Editing a nanobody against an acyl carrier protein

A histidine stands on a helix of this acyl carrier protein from the Microgenomates group, among leucine, valine and methionine side chains. A glutamate on another helix and the loop at the start of the chain lie in the same region. The binder is a 120-residue nanobody, numbered sequentially along its chain rather than by an antibody scheme. Every structure and every effect on binding described here comes from computation, and none has been measured.

The target sequence is: MNTLNQLTPQEQRIIEIISSHFGLDKENVTPASDLVDDLNLQPLELVDLTETLNQKLDINLDTAEASQWKTILDIVHSVMENGDPIKIQANQVNE

The starting nanobody is: EVQLAESGGGLVEPGGSLRLSCAASGRTRVLRQMGWGRQAPGKQRELVATIFSWGTTEYVDSVKGRFTISRDNAKNTVYLQMNSLKPEDTAVYYCNALWFLPTGGMGESWGQGTQVTVSS

Computed backbone of the complex, before any changes:
Amino acid sequence: MNTLNQLTPQEQRIIEIISSHFGLDKENVTPASDLVDDLNLQPLELVDLTETLNQKLDINLDTAEASQWKTILDIVHSVMENGDPIKIQANQVNE
Amino acid sequence: EVQLAESGGGLVEPGGSLRLSCAASGRTRVLRQMGWGRQAPGKQRELVATIFSWGTTEYVDSVKGRFTISRDNAKNTVYLQMNSLKPEDTAVYYCNALWFLPTGGMGESWGQGTQVTVSS
């Protein structure tokens, strides 16, 4: 079976963190959701989200990236580009 | 909704190369992945190469090292560079895309297909 038609565990985890951060109903948050039009989120709130993502996922998103996000998928894409689970595990002590 | 248009197929001798192109249009911001499938005579369609929106690529074993999927900086066009072509690569090649529906499910698009023929 082609697993390409489903969210990966990493994608699901990222969406869960976003939903929890903003207190959103997880069933109403999709990758296609528009941050402003569908979820009523504002730029300052997205800056706060970058701090949560960085802490929970041990990554280093730049707050400038948040200014470019329009959809949930944009956030997922930024996180996936910033972290490689294999690299993150290999680099845990590299401070 | 995402629409796909392929080009680049043709007739080539064994060992030759072809480059397929696929342009996506419509709601391309919600694209999760694009790829190429092929259907040889008498066989079922199989997906042979995929590129995800974050850059990761995947290939079936029969084309690894010979085919390369890539995406241009505009992110609306993908290419399949096919090198060292063999007669068993003869097939109709279809561009494929998966994208997210507003409801959270996934939509899928296939192109009309482009014939690749590798003469023995």

Each variant is compared with the parent, the best design up to that point. The starting nanobody has no reliably modelled position on the target.

L98Y, in the binder's CDR3, is disfavored by the calculation. Tyrosine replaces a branched aliphatic side chain with a ring and a hydroxyl, but neither version settles on the target, so there are no contacts to explain the result.

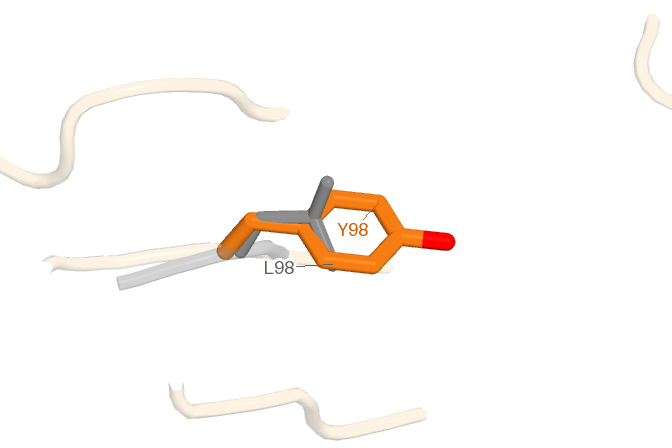
L98Y, with the old binder laid onto the new pose and no target residue near enough to draw; close-ups show old side chains in gray, new ones in orange and any target residues in blue. Each close-up shows one of several predicted models, with close polar atoms joined by dashes; the text follows the consensus of the predictions, so the two can differ.

F100M, also in CDR3, gives a poorer predicted binder. Methionine keeps the position hydrophobic while trading a rigid ring for a flexible chain, and the pose remains uncertain.

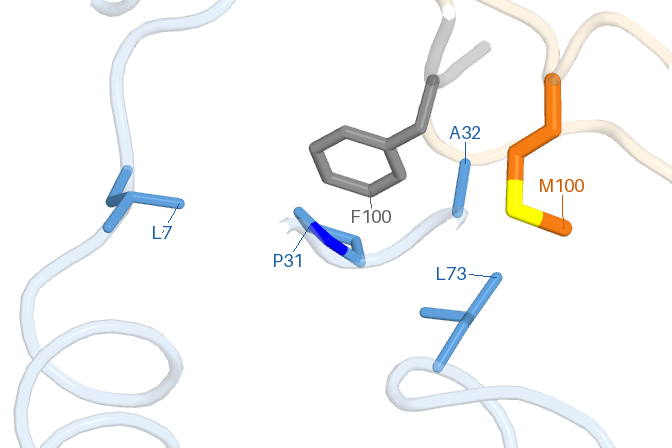
F100M beside target L7, P31, A32 and L73.

The calculation disfavors R32W, in the binder's CDR1. Tryptophan adds a broad aromatic face and removes a positive charge, without producing a dependable pose.

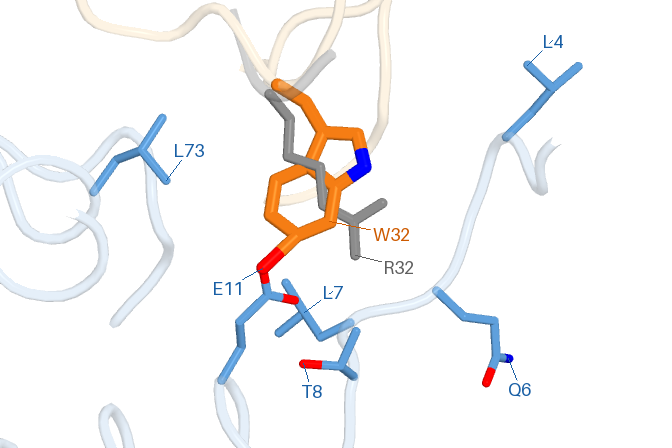
R32W with target L4, Q6, L7, T8, E11 and L73.

R32V is likewise a poorer predicted binder. Valine is short and cannot form side-chain hydrogen bonds, and the nanobody's placement is still unresolved.

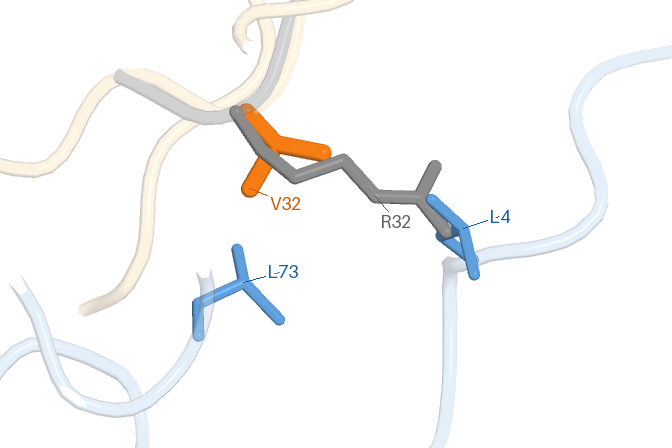
R32V near target L4 and L73, with the old binder laid onto the new pose.

Q33L, at the next CDR1 position, is disfavored. It exchanges a polar amide for a hydrocarbon, with no trustworthy contacts on either side of the comparison.

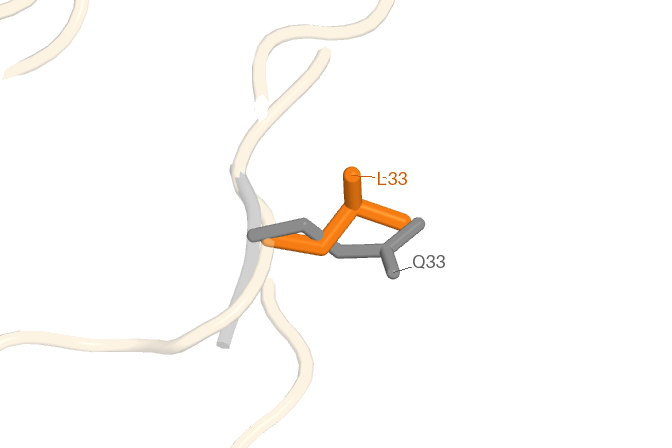
Q33L, with the old binder laid onto the new pose and no target residue within drawing range.

E58L, in the binder's CDR2, makes a poorer predicted binder. Removing a negative charge might seem useful against an acidic target, yet no clear pose emerges.

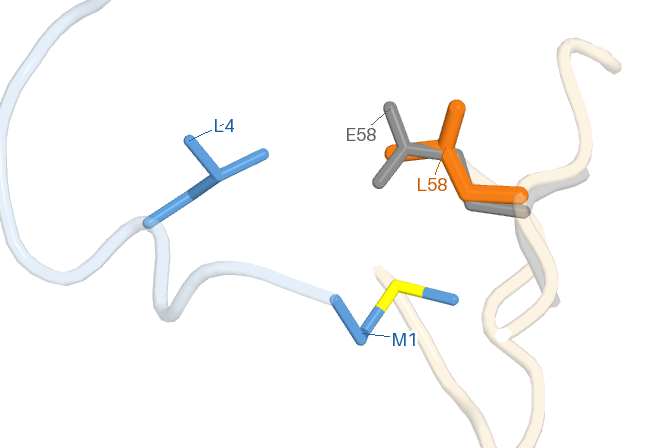
E58L alongside target M1 and L4.

R32L is disfavored by the calculation, again with an uncertain pose. Hydrophobic replacements of different sizes have now all fallen behind arginine, which suggests that its charge or hydrogen bonding matters.

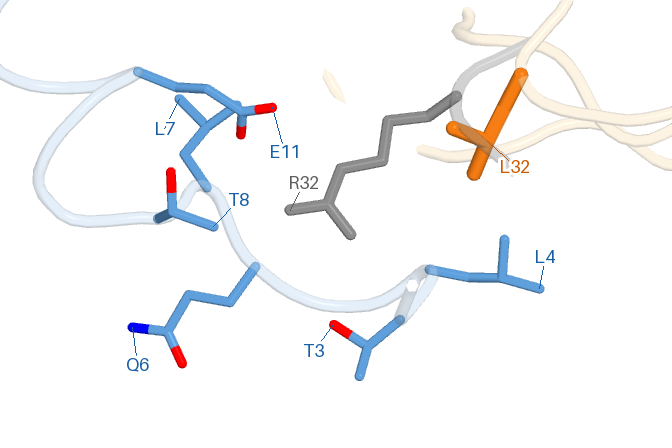
R32L among target T3, L4, Q6, L7, T8 and E11.

L98M yields a poorer predicted binder. The swap is conservative and the pose stays unsettled, so the cause is unclear. The starting sequence remains the parent.

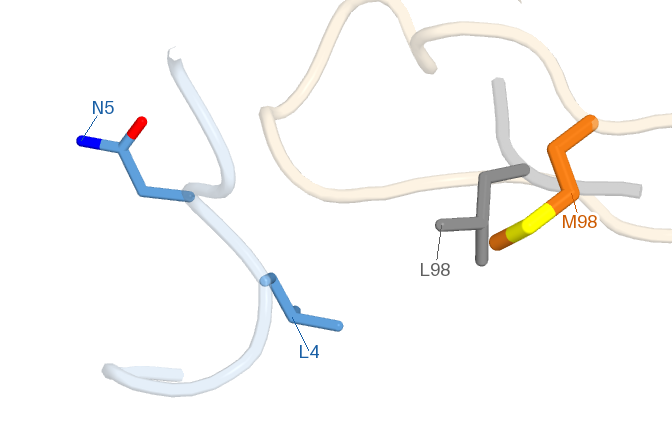
L98M next to target L4 and N5.

Q33N+M106F is favored by the calculation and becomes the parent. The nanobody now has a credible pose. Its F106, in CDR3, packs against target N5 and Q6, while its N33, in CDR1, only grazes target L4. A flat ring can lie against the backbone and amides of a loop, which makes F106 a plausible contributor, but the edits arrive together and neither can be credited alone.

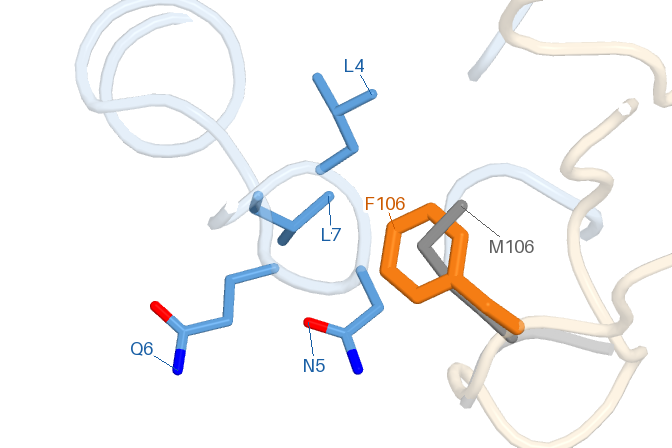
M106F with target L4, N5, Q6 and L7.

S53Y+Y59D, both in CDR2, is a poorer predicted binder. In the parent, binder S53 hydrogen bonds through its backbone to target H77. Tyrosine keeps that bond and adds packing against the histidine. Binder Y59 has no consistent contact, its aspartate replacement just brushes target M1, and framework L47 gains packing on that same methionine. These added contacts do not explain the decline, and either edit could be responsible.

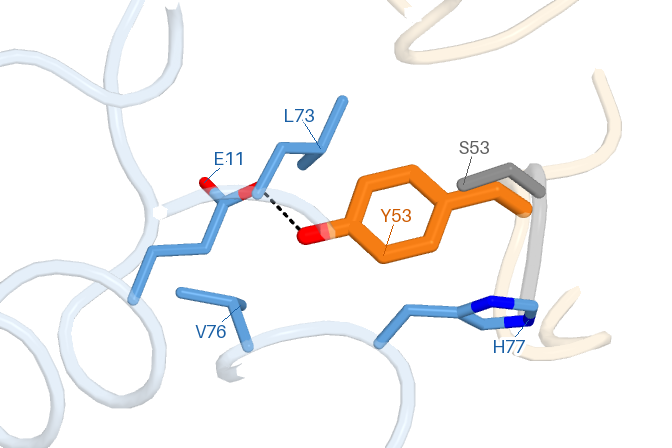
S53Y near target E11, L73, V76 and H77.

R29A+R32E, both in CDR1, is strongly disfavored, and the reliable pose disappears. In the parent, binder R29 packs on target K70 and forms a salt bridge with target D74. Binder R32 forms a salt bridge with target E11 and hydrogen bonds to the backbone of target L4 and Q6. Alanine can reproduce neither role of R29, while glutamate at 32 would face a like charge and could not donate hydrogen bonds to backbone carbonyls. The charge reversal is a likely cause, though this pair does not isolate it.

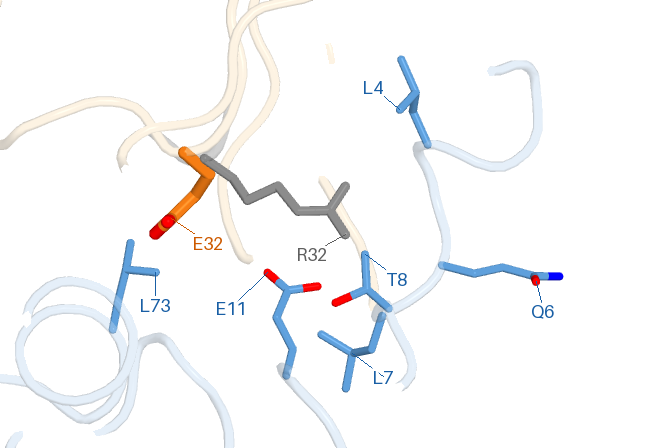
R32E with target L4, Q6, L7, T8, E11 and L73, the variant laid onto the earlier design's pose.

V30F, in CDR1, is a much better predicted binder and takes over as parent. Valine packs only on target A32, whereas phenylalanine also reaches target T71 and L73. The ring appears to span a hydrophobic patch between loop and helix that valine is too short to cover. Elsewhere, binder F52 gains packing on target T8, R29 loses its contacts with target K70 and D74, and S53 loses its backbone bond to target H77. So large a predicted gain despite those losses suggests that this packing is worth more than the R29 salt bridge.

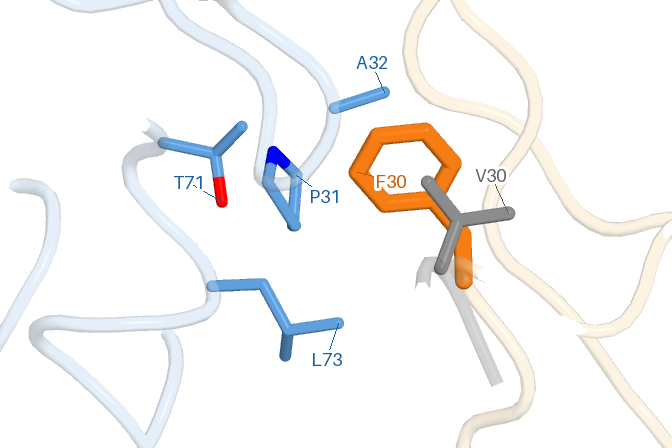
V30F beside target P31, A32, T71 and L73.

The calculation strongly disfavors F52I, in CDR2. Phenylalanine packs on target T8, and isoleucine hardly reaches it. Binder W54 picks up T8 but loses its packing on target H77. Binder T50 also loses target L4, and binder L98 loses target N5, while the R29 salt bridge to target D74 returns. The ring at 52 probably helps seat the neighboring residues, an effect that its own modest contact would not suggest.

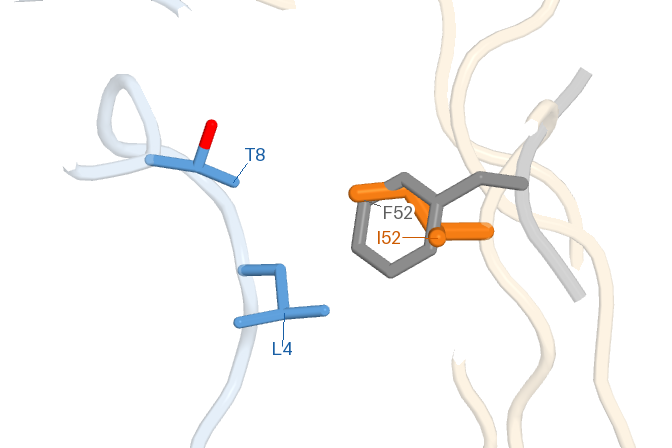
F52I with target L4 and T8.

L101S+E108T, both in CDR3, is a much poorer predicted binder. Binder L101 only skims target T30 and A32, and serine retains just a marginal touch on A32. Binder E108 has no stable contact, and threonine merely brushes target N5. The more telling change is indirect: binder F30 loses its packing on target L73, as R29 regains target D74. One or both edits may alter how CDR3 supports CDR1, so residues with little target contact are not necessarily free to change.

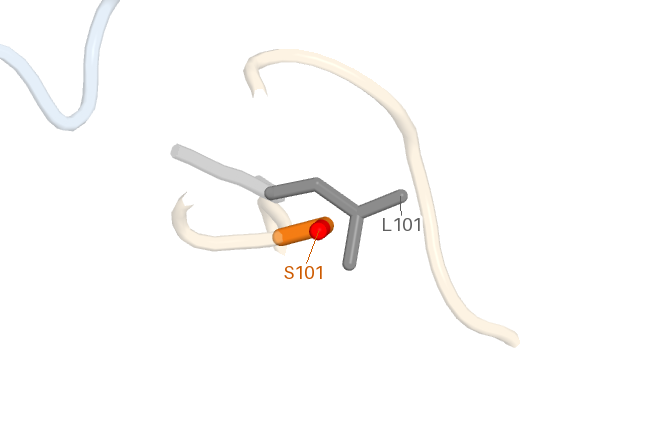
L101S, with no target residue close enough to appear.

F100Y, in CDR3, is favored by the calculation and is carried forward as the parent. Phenylalanine packs on target L7, P31 and L73. Tyrosine keeps P31 and L73, gives up L7, and both packs against and hydrogen bonds to target E11. The position seems to lie where a hydrophobic patch meets a charged residue. Tyrosine suits such a boundary, with a ring for the patch and a hydroxyl for the carboxylate.

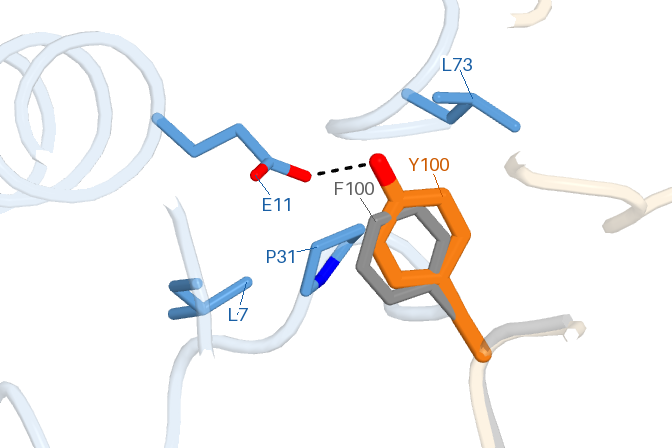
F100Y among target L7, E11, P31 and L73.

F30L+L98Y gives a poorer predicted binder. Leucine at binder position 30 keeps target A32 but loses T71 and L73, leaving the same limited contact that valine makes. At binder position 98, tyrosine packs on target L4 and N5 just as leucine does. The lost reach in CDR1 is the visible cost, but L98Y is also disfavored alone in the starting sequence, so both edits may contribute.

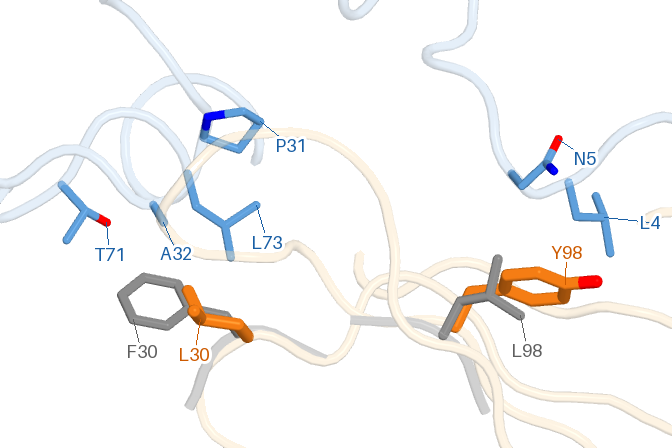
F30L+L98Y with target L4, N5, P31, A32, T71 and L73.

R32Y+S53N is strongly disfavored, and the nanobody no longer takes a dependable pose. The parent's R32 ties target E11 to the backbone of target L4 and Q6, and its S53 now both hydrogen bonds to and packs on target H77. Tyrosine cannot form a salt bridge, and asparagine may fit less easily beside the histidine. Their separate effects cannot be read from this variant.

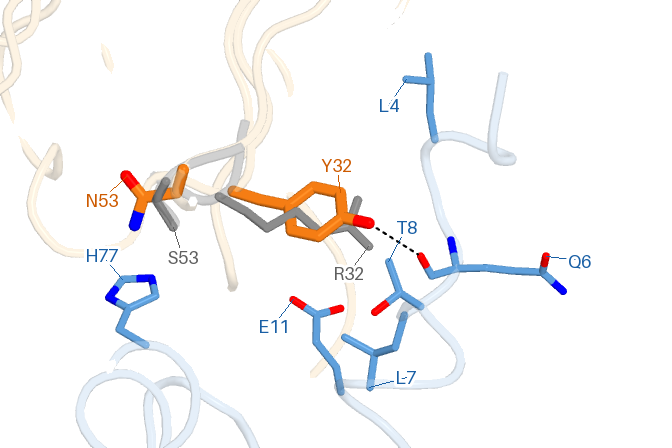
R32Y+S53N near target L4, Q6, L7, T8, E11 and H77.

R32H alone is a much poorer predicted binder. Histidine hydrogen bonds to target E11, but the salt bridge and the bonds to the backbone of target L4 and Q6 are gone. Binder T50 loses its packing on target L4, S53 on target H77 and W54 on target V76. Renewed contacts from binder R29 to target D74 and from Y100 to target L7 do not compensate. Histidine is shorter and usually uncharged, so the inference is that this position needs arginine's combination of reach, charge and hydrogen bond donors.

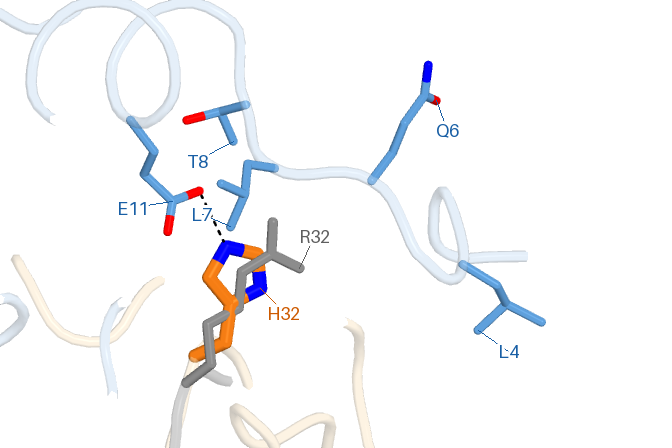
R32H with target L4, Q6, L7, T8 and E11.

The best design overall carries V30F+Q33N+F100Y+M106F. It is a far better predicted binder than the start, and its interface is modelled with confidence.

Its sequence is: EVQLAESGGGLVEPGGSLRLSCAASGRTRFLRNMGWGRQAPGKQRELVATIFSWGTTEYVDSVKGRFTISRDNAKNTVYLQMNSLKPEDTAVYYCNALWYLPTGGFGESWGQGTQVTVSS

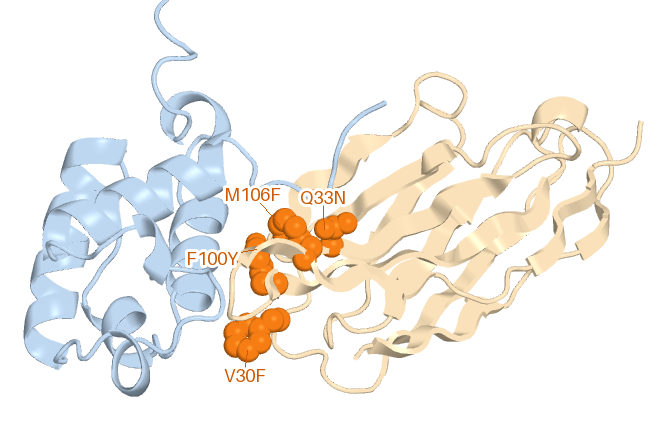
The whole final complex, with the target in pale blue, the binder in pale orange and the side chains that differ from the start as orange spheres.

For this target, the predictions favor a binder that meets target E11 with polar partners and surrounds them with aromatic packing. Binder position 32 needs arginine, which pairs with E11 and holds the backbone of target L4 and Q6. Position 100 does best with tyrosine, bonding to E11 while covering target P31 and L73. Position 30 favors phenylalanine, large enough to reach target A32, T71 and L73, and position 52 favors phenylalanine against target T8.

The rest of the modelled interface builds on these contacts. Binder L47, T50 and L98 pack on target L4, with L98 also meeting N5, and binder F106, tested only together with N33, lies along target N5, Q6 and L7. The small, polar binder S53 engages target H77, the broad ring of W54 covers target E11, V76, H77 and M80, and the backbone of P102 hydrogen bonds to target T30. Of these, L47, T50, W54 and P102 are never edited, so their preferences remain open.

The predictions argue against replacing binder R32, shrinking the rings at 30 or 52, or changing L101 and E108 together. They also give no reason to pursue the salt bridge from binder R29 to target D74, which returns in several much poorer predicted binders as packing elsewhere is lost.